User: The target is a stress-response A/B barrel domain-containing protein from leotiomyceta.

Target sequence: MASKQIHRVTMFKIPSPVDQKRLIDLYRGLPDRALKDGKRYILSAAVGPTFDDARNQGYTLAAFTMFETEDDMKYYDEQCSEHAEIKKLARSLQIPKPMMVYFQNAL

Starting nanobody, numbered sequentially along the chain: QVQLQESGGGLVQPGGSLRLSCAASGSISSIDYLGWYRQPPGKQREWVATISSSGSTKYADSVKGRFAISRDNAKNTVYLQMNDLKPEDTAVYYCNAYDPLDLSWGQGTQVTVSS

Structure prediction before any mutation:
């Protein structure tokens, strides 16, 4: 049965390698630490500094998270304490608002 | 948590050089990242340079080729060599140290580039 999982990409314009690492450290182990009703709900996560490439448009860090449902992503945005810490750090960095898109796999 | 103290700031003419020092209260050899930021008058603090525990360095575009960060683990000190200084480099310079989720800052040293 094909899953209609939600794929979420967030990209940041963070100049400092230290600040990139600080955000990476908050993503570390996120699927294991973040719970909804006492259960894991983030299906997978990846984060990393971007490679130097003329097409990167100044984005220096990319994050990926995946959810079973749009409701789970709404929880991530509105209720998840682990994600709240990520957002708090990102706001403190005085960087442009990150780019975020989410989608279902069309393949 | 390590305590940090900057020194070596001062008044310098355009084209001149200064070397900033950041003395740590303890060992810096295992600290993941050490770096320099600056706050120009009336502006937000901005990143300048970073050196990792392995000695890898990175620089903001505005200072590449003019500034060099280094560390002396035996003296628990981080340096910023600043060459070909410009009026735009005028700022309070801060050093910092980062181990995962533990960020420490110095109190800053003033650098003024003026004729």
């Amino acid at each position: 049965m094909a899953s209609k999982q939600i794929h979420r990409v967030t990209m940041f314009k963070i100049p400092s390698p230290v600040d990139q690492k600080r955000l990476i450290d908050l993503y570390r182990g996120l699927p294991d630490r973040a719970l909804k009703d006492g259960k894991r709900y983030i299906l997978s996560a990846a984060v990393g500094p971007t490679f130097d490439d003329a097409r990167n448009q100044g984005y220096t860090l990319a994050a990926f998270t995946m959810f079973e449902t749009e409701d789970d992503m709404k929880y991530y945005d509105e209720q998840c304490s682990e994600h709240a810490e990520i957002k708090k750090l990102a706001r403190s960095l005085q960087i442009p608002k990150p780019m975020m898109v989410y989608f279902q796999n069309a393949l | 948590q390590v305590q940090l103290q900057e020194s070596g700031g001062g008044l310098v003419q355009p084209g001149g050089s200064l070397r900033l020092s950041c003395a740590a209260s303890g060992s810096i050899s295992s600290i993941d990242y050490l770096g320099w930021y600056r706050q120009p008058p009336g502006k937000q603090r901005e990143w300048v340079a970073t050196i990792s525990s392995s000695g890898s360095t990175k620089y903001a575009d505005s200072v590449k080729g003019r500034f060099a960060i280094s560390r002396d683990n035996a003296k628990n000190t981080v340096y910023l060599q600043m060459n070909d200084l410009k009026p735009e480099d005028t700022a309070v310079y801060y050093c910092n140290a980062y181990d995962p989720l533990d960020l420490s800052w110095g109190q800053g040293t003033q650098v003024t580039v003026s004729s």

Model: All structures and outcomes here are predictions, with no measured affinities behind them.

User: How does the binder mutation Tyr33Ala fare?

Model: It ranks lower than the starting design, which remains the incumbent, the best so far. Tyr33, in CDR1, rests against the target's Val18 and Lys21. Alanine removes the ring, and the mutant has no reliable predicted pose, which suggests that this nonpolar contact helps anchor the complex.

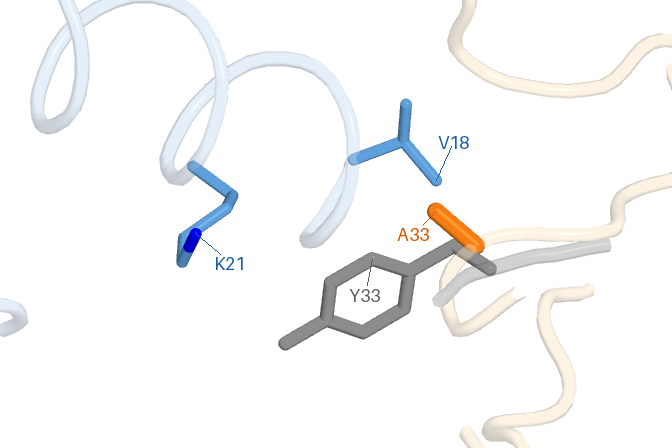
Tyr33Ala is laid onto the earlier design's pose near the target's Val18 and Lys21, with the old side chain gray, the new one orange and target residues blue. Throughout, dashed lines are the polar contacts of just the one model drawn; the discussion ignores those that don't recur across predictions.

User: What about Lys58Leu?

Model: This mutant also ranks lower. Lys58, in CDR2, lies against the target's Pro17, and with leucine the placement of the binder becomes uncertain. Although proline is nonpolar, a shorter, branched side chain may not reach it as lysine's flexible stem does.

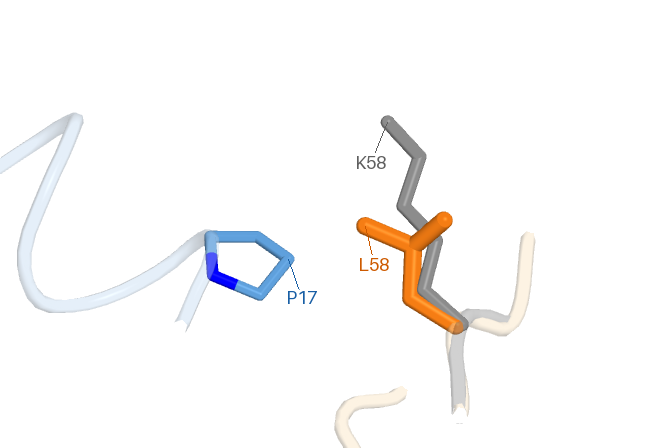
Lys58Leu is overlaid on the earlier pose, beside the target's Pro17.

User: And Leu103Gln?

Model: The incumbent ranks higher than this mutant. Leu103, in CDR3, leans on the target's Arg22, and glutamine leaves no dependable model of the complex. Arginine has a hydrocarbon stretch below its charged tip, which probably suits leucine better than a polar amide.

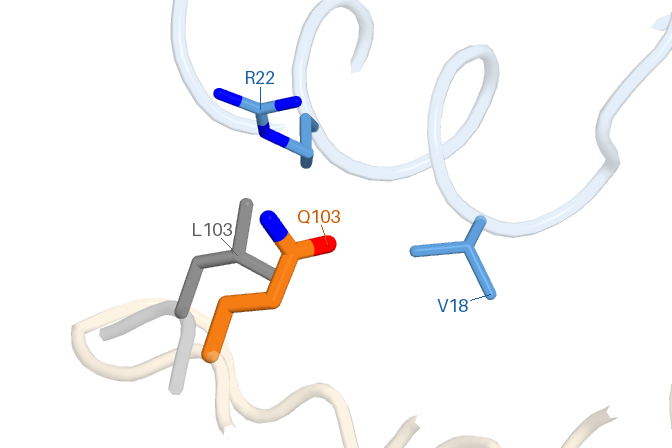
Leu103Gln is shown with the target's Val18 and Arg22.

User: What does Tyr33Arg do?

Model: It ranks lower. The ring against the target's Val18 and Lys21 is gone, and no clear binding mode emerges. Arginine is large, so size alone seems insufficient here, and its positive charge may sit poorly near Lys21.

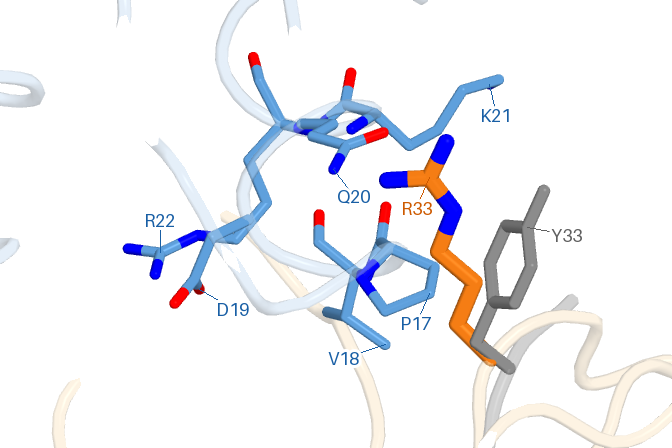
Tyr33Arg is placed on the earlier pose, alongside target residues Pro17 through Arg22.

User: How about Tyr98Phe?

Model: That one ranks below the incumbent. Tyr98, in CDR3, contacts the target's Val18, Lys21 and Arg22 and forms a hydrogen bond with Asp25. Phenylalanine lacks only the hydroxyl, yet the pose becomes unreliable, pointing to that hydrogen bond as an important anchor.

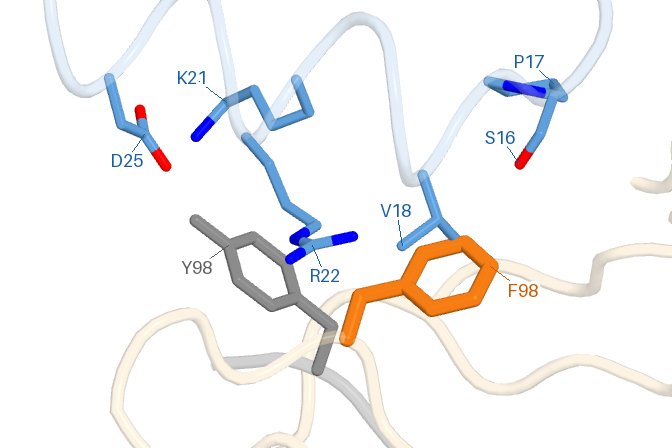
Tyr98Phe is superimposed on the earlier pose, with target residues including Val18, Lys21, Arg22 and Asp25.

User: What happens with Pro100Lys?

Model: The mutant ranks higher and becomes the incumbent. Pro100, in CDR3, only grazes the target's Lys21 and Asp25, and Lys100 makes no consistent contact with the target. Its binder neighbor Leu101, however, now settles against Asp25. Removing proline's backbone constraint may let the loop adjust, so the benefit looks indirect.

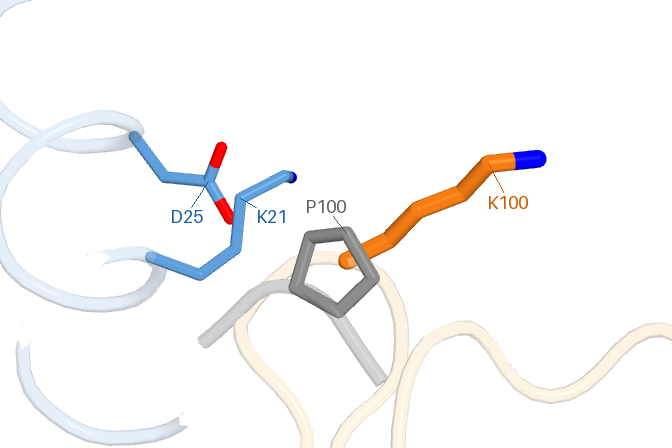
Pro100Lys appears with the target's Lys21 and Asp25.

User: How does Tyr33Asn compare?

Model: It ranks far lower than the new incumbent. With asparagine replacing the ring that meets the target's Val18 and Lys21, the binder finds no convincing position. A short polar side chain offers little nonpolar surface, and together with alanine and arginine it suggests a need for an aromatic ring.

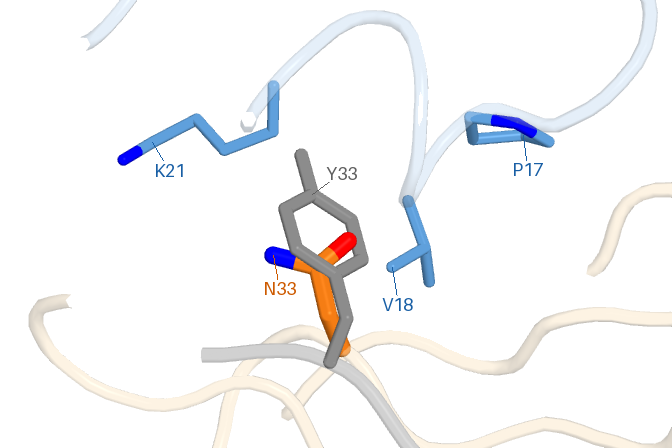
Tyr33Asn is drawn beside the target's Pro17, Val18 and Lys21.

User: And Leu101Ala?

Model: It ranks about level with the incumbent, so leucine stays. Leu101, in CDR3, rests on the target's Asp25, whereas alanine hardly reaches it. That contact apparently contributes little, which also makes it a doubtful explanation for the gain from Pro100Lys.

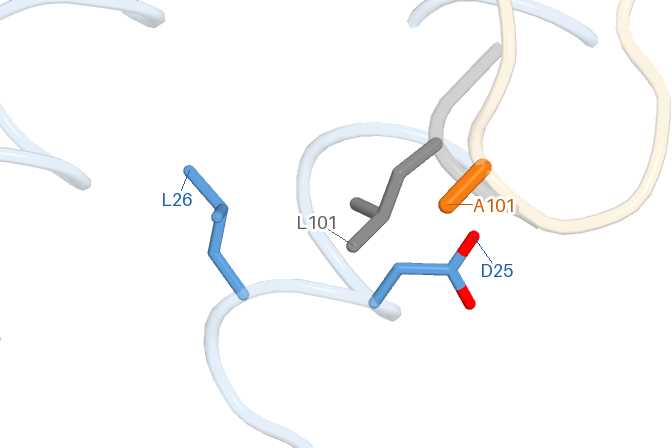
Leu101Ala is shown near the target's Asp25 and Leu26.

User: What comes of Thr50Phe?

Model: This mutant ranks higher and takes over as incumbent, carrying Lys100 with it. Thr50, in CDR2, contacts the target's Pro17, while phenylalanine covers both Pro17 and Val18. Aromatic faces fit well against proline rings, and the broader side chain probably buries more of this nonpolar patch at the start of a target helix.

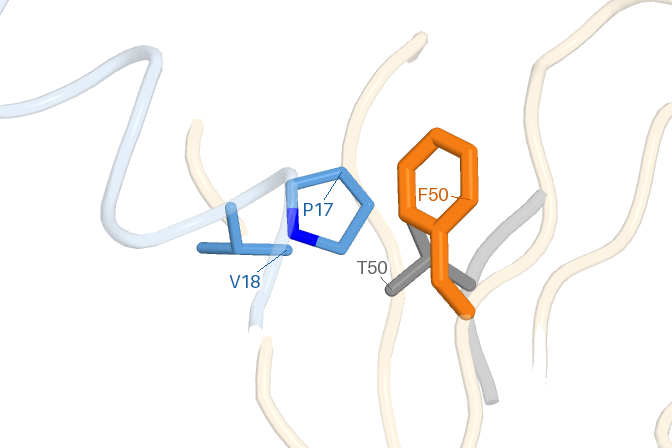
Thr50Phe is pictured with the target's Pro17 and Val18.

User: What about Tyr98His?

Model: The mutant ranks much lower. In the incumbent, Tyr98 lies against the target's Lys21, Arg22 and Asp25, keeping its hydrogen bond to Asp25. Histidine gives no trustworthy pose. It is aromatic and can donate a hydrogen bond, but may be too short to reach where tyrosine's hydroxyl does.

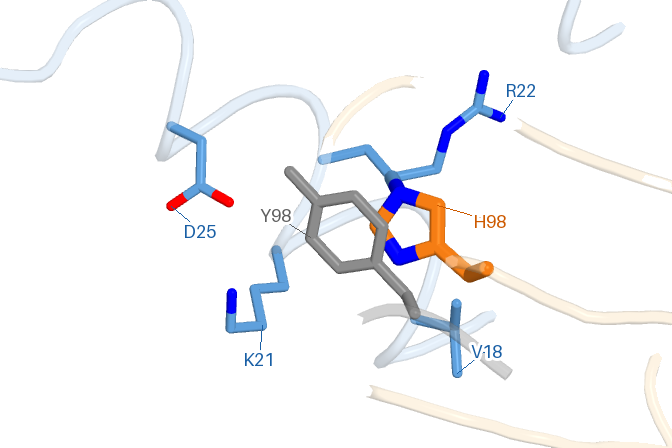
Tyr98His is shown among the target's Val18, Lys21, Arg22 and Asp25.

User: How does Ser53Arg do?

Model: It ranks far below the incumbent. Ser53, in CDR2, has no lasting contact with the target, yet arginine leaves the docking uncertain. The contacts do not explain this result, though a long, charged side chain might disturb the loop.

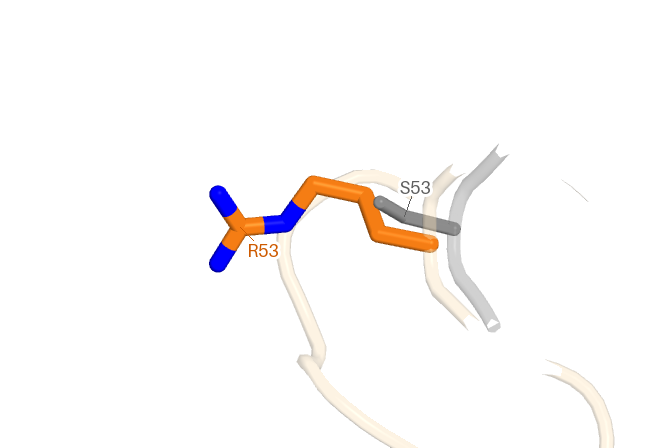
Ser53Arg is laid onto the earlier pose, with no target residue close enough to draw.

User: And Leu34Trp?

Model: This too ranks far lower. Leu34, in CDR1, only brushes the target's Val18, and with tryptophan the complex cannot be modelled with confidence. This position usually points into a nanobody's core, so a bulky ring could displace neighbors such as the binder's Tyr33.

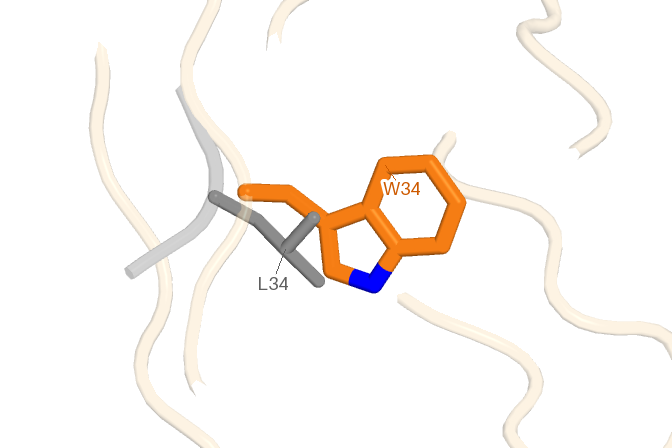
Leu34Trp is overlaid on the earlier pose, with no target residue near enough to show.

User: What is the effect of Phe50Ile?

Model: Isoleucine ranks much lower than phenylalanine. Phe50 spans the target's Pro17 and Val18, whereas the mutant has no well-defined pose. Being hydrophobic is apparently not enough. Isoleucine branches close to the backbone, like the original threonine, and probably lacks the ring's reach and flat face.

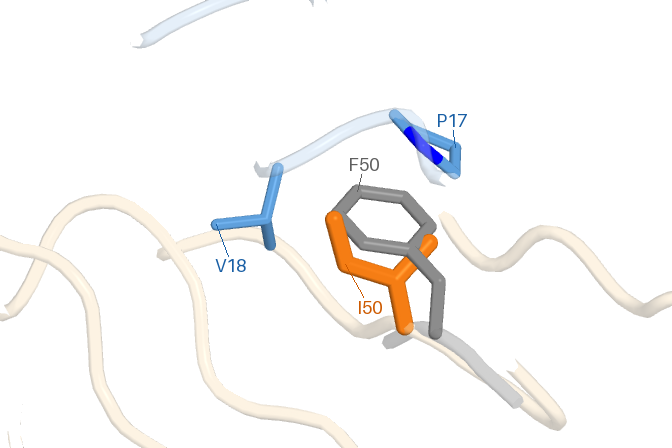
Phe50Ile is drawn next to the target's Pro17 and Val18.

User: How about Tyr98Asn?

Model: It ranks far lower. Tyr98 lies along the target's Lys21 and Arg22 and hydrogen bonds to Asp25, but asparagine yields no credible arrangement of the two proteins. Its amide can donate a hydrogen bond, yet likely has neither the length to reach Asp25 nor the surface to replace the ring.

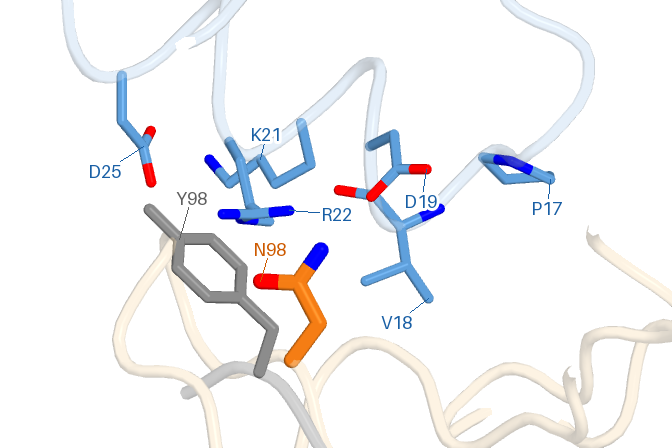
Tyr98Asn is set on the earlier pose, with target residues including Lys21, Arg22 and Asp25.

User: What does Tyr33Phe give?

Model: It ranks higher and is the new incumbent, keeping Phe50 and Lys100. By this stage Tyr33 contacts the target's Pro17, Val18 and Lys21, and phenylalanine meets the same residues, so the contacts alone do not explain the gain. Losing the hydroxyl may make this nonpolar patch easier to bury. Across the mutations at 33, the ring seems to be what counts.

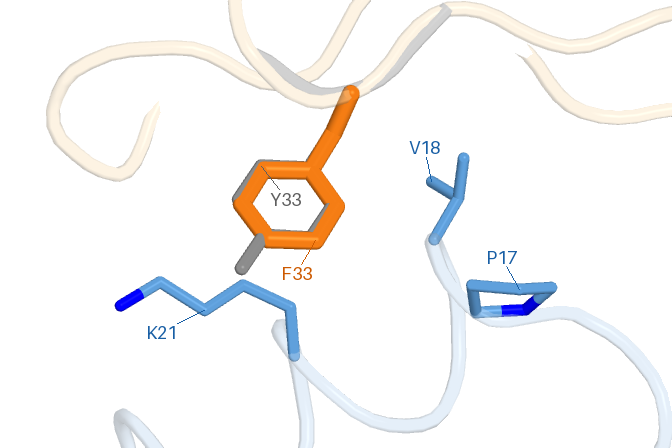
Tyr33Phe is shown with the target's Pro17, Val18 and Lys21.

User: What about the reversal Phe50Thr?

Model: The mutant ranks far below the incumbent. Threonine still touches the target's Pro17 but gives up Val18. Elsewhere, the binder's Phe33 loses Pro17, and its Tyr98 gains Val18 while losing its packing against Asp25. The binder's Asp32 also forms a salt bridge with the target's Lys21, which evidently does not compensate. Phe50 seems to help seat the surrounding interface as well as supplying its own contacts.

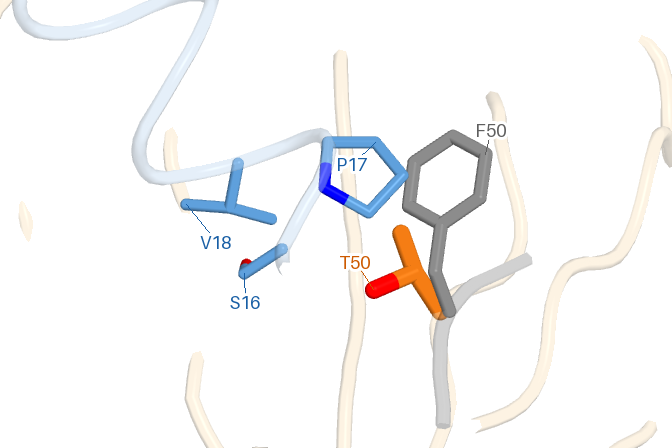
Phe50Thr appears beside the target's Ser16, Pro17 and Val18.

User: How does Tyr98Phe fare on this incumbent?

Model: Here it ranks far lower. Phenylalanine cannot make tyrosine's hydrogen bond to the target's Asp25, and again the pose is in doubt despite the mutations adopted since. The same loss of a hydroxyl helps at 33, where no hydrogen bond to the target is at stake.

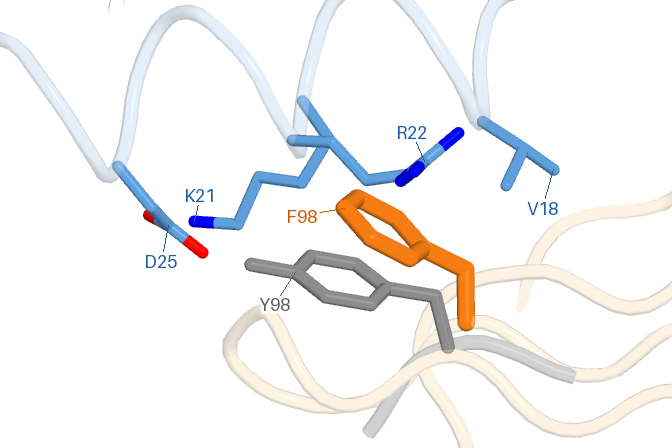
Tyr98Phe is laid onto the earlier pose, near the target's Val18, Lys21, Arg22 and Asp25.

User: And Leu34Tyr?

Model: It ranks much lower, and the incumbent stands. Like leucine, tyrosine only skims the target's Val18, but other contacts shift. The binder's Phe33 loses Pro17, its framework Tyr37 loses a hydrogen bond to Asp19, and its Tyr98 trades packing against Asp25 for Val18. As with tryptophan, extra bulk at 34 probably unsettles the residues that face the target.

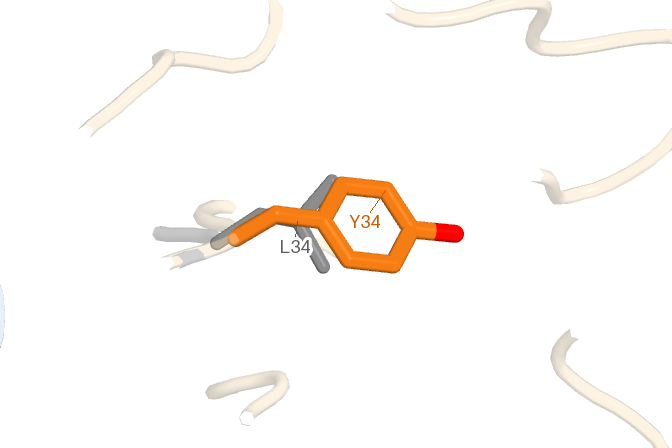
Leu34Tyr is shown with no target residue close enough to draw.

User: Which design is best overall, and what does this target want from a binder?

Model: The best carries Pro100Lys, Thr50Phe and Tyr33Phe. It ranks far higher than the starting design and has a confidently predicted interface.

Its sequence: QVQLQESGGGLVQPGGSLRLSCAASGSISSIDFLGWYRQPPGKQREWVAFISSSGSTKYADSVKGRFAISRDNAKNTVYLQMNDLKPEDTAVYYCNAYDKLDLSWGQGTQVTVSS

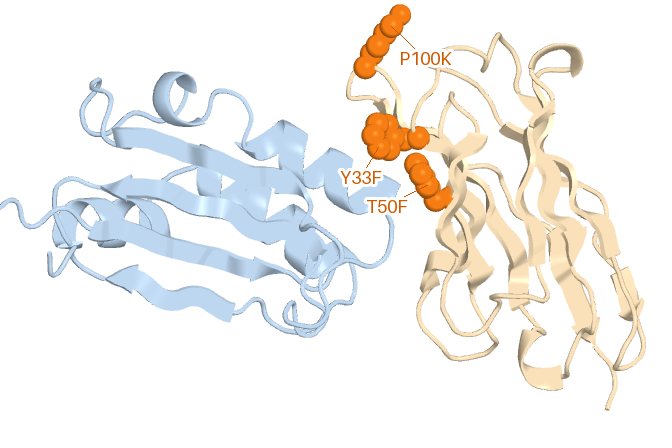
The whole final complex shows the target in pale blue and the binder in pale orange, with side chains that differ from the start as orange spheres.

The predictions favor aromatic rings over the target's Pro17 and Val18. Phenylalanine is the best option tried at binder positions 33 and 50, with Phe33 also reaching Lys21. Position 98 calls for tyrosine, whose ring lies along the target's Lys21 and Arg22 while its hydroxyl bonds to Asp25.

Around these, the predictions favor keeping Lys58 against the target's Pro17 and Leu103 against Arg22, though each is compared with just one alternative. Lysine is preferred to proline at 100, probably for its effect on the loop, and 101 tolerates alanine. The framework takes part too, although no mutation tests it: Tyr37 hydrogen bonds to the target's Ser16 and Asp19, Trp47 covers Pro15, Ser16 and Pro17, and Gln44 meets Gln94.

The predictions weigh against giving up the rings at 33 and 50, replacing Tyr98 even with phenylalanine, and putting large aromatics at 34 or arginine at 53, where little direct contact does not mean freedom to change.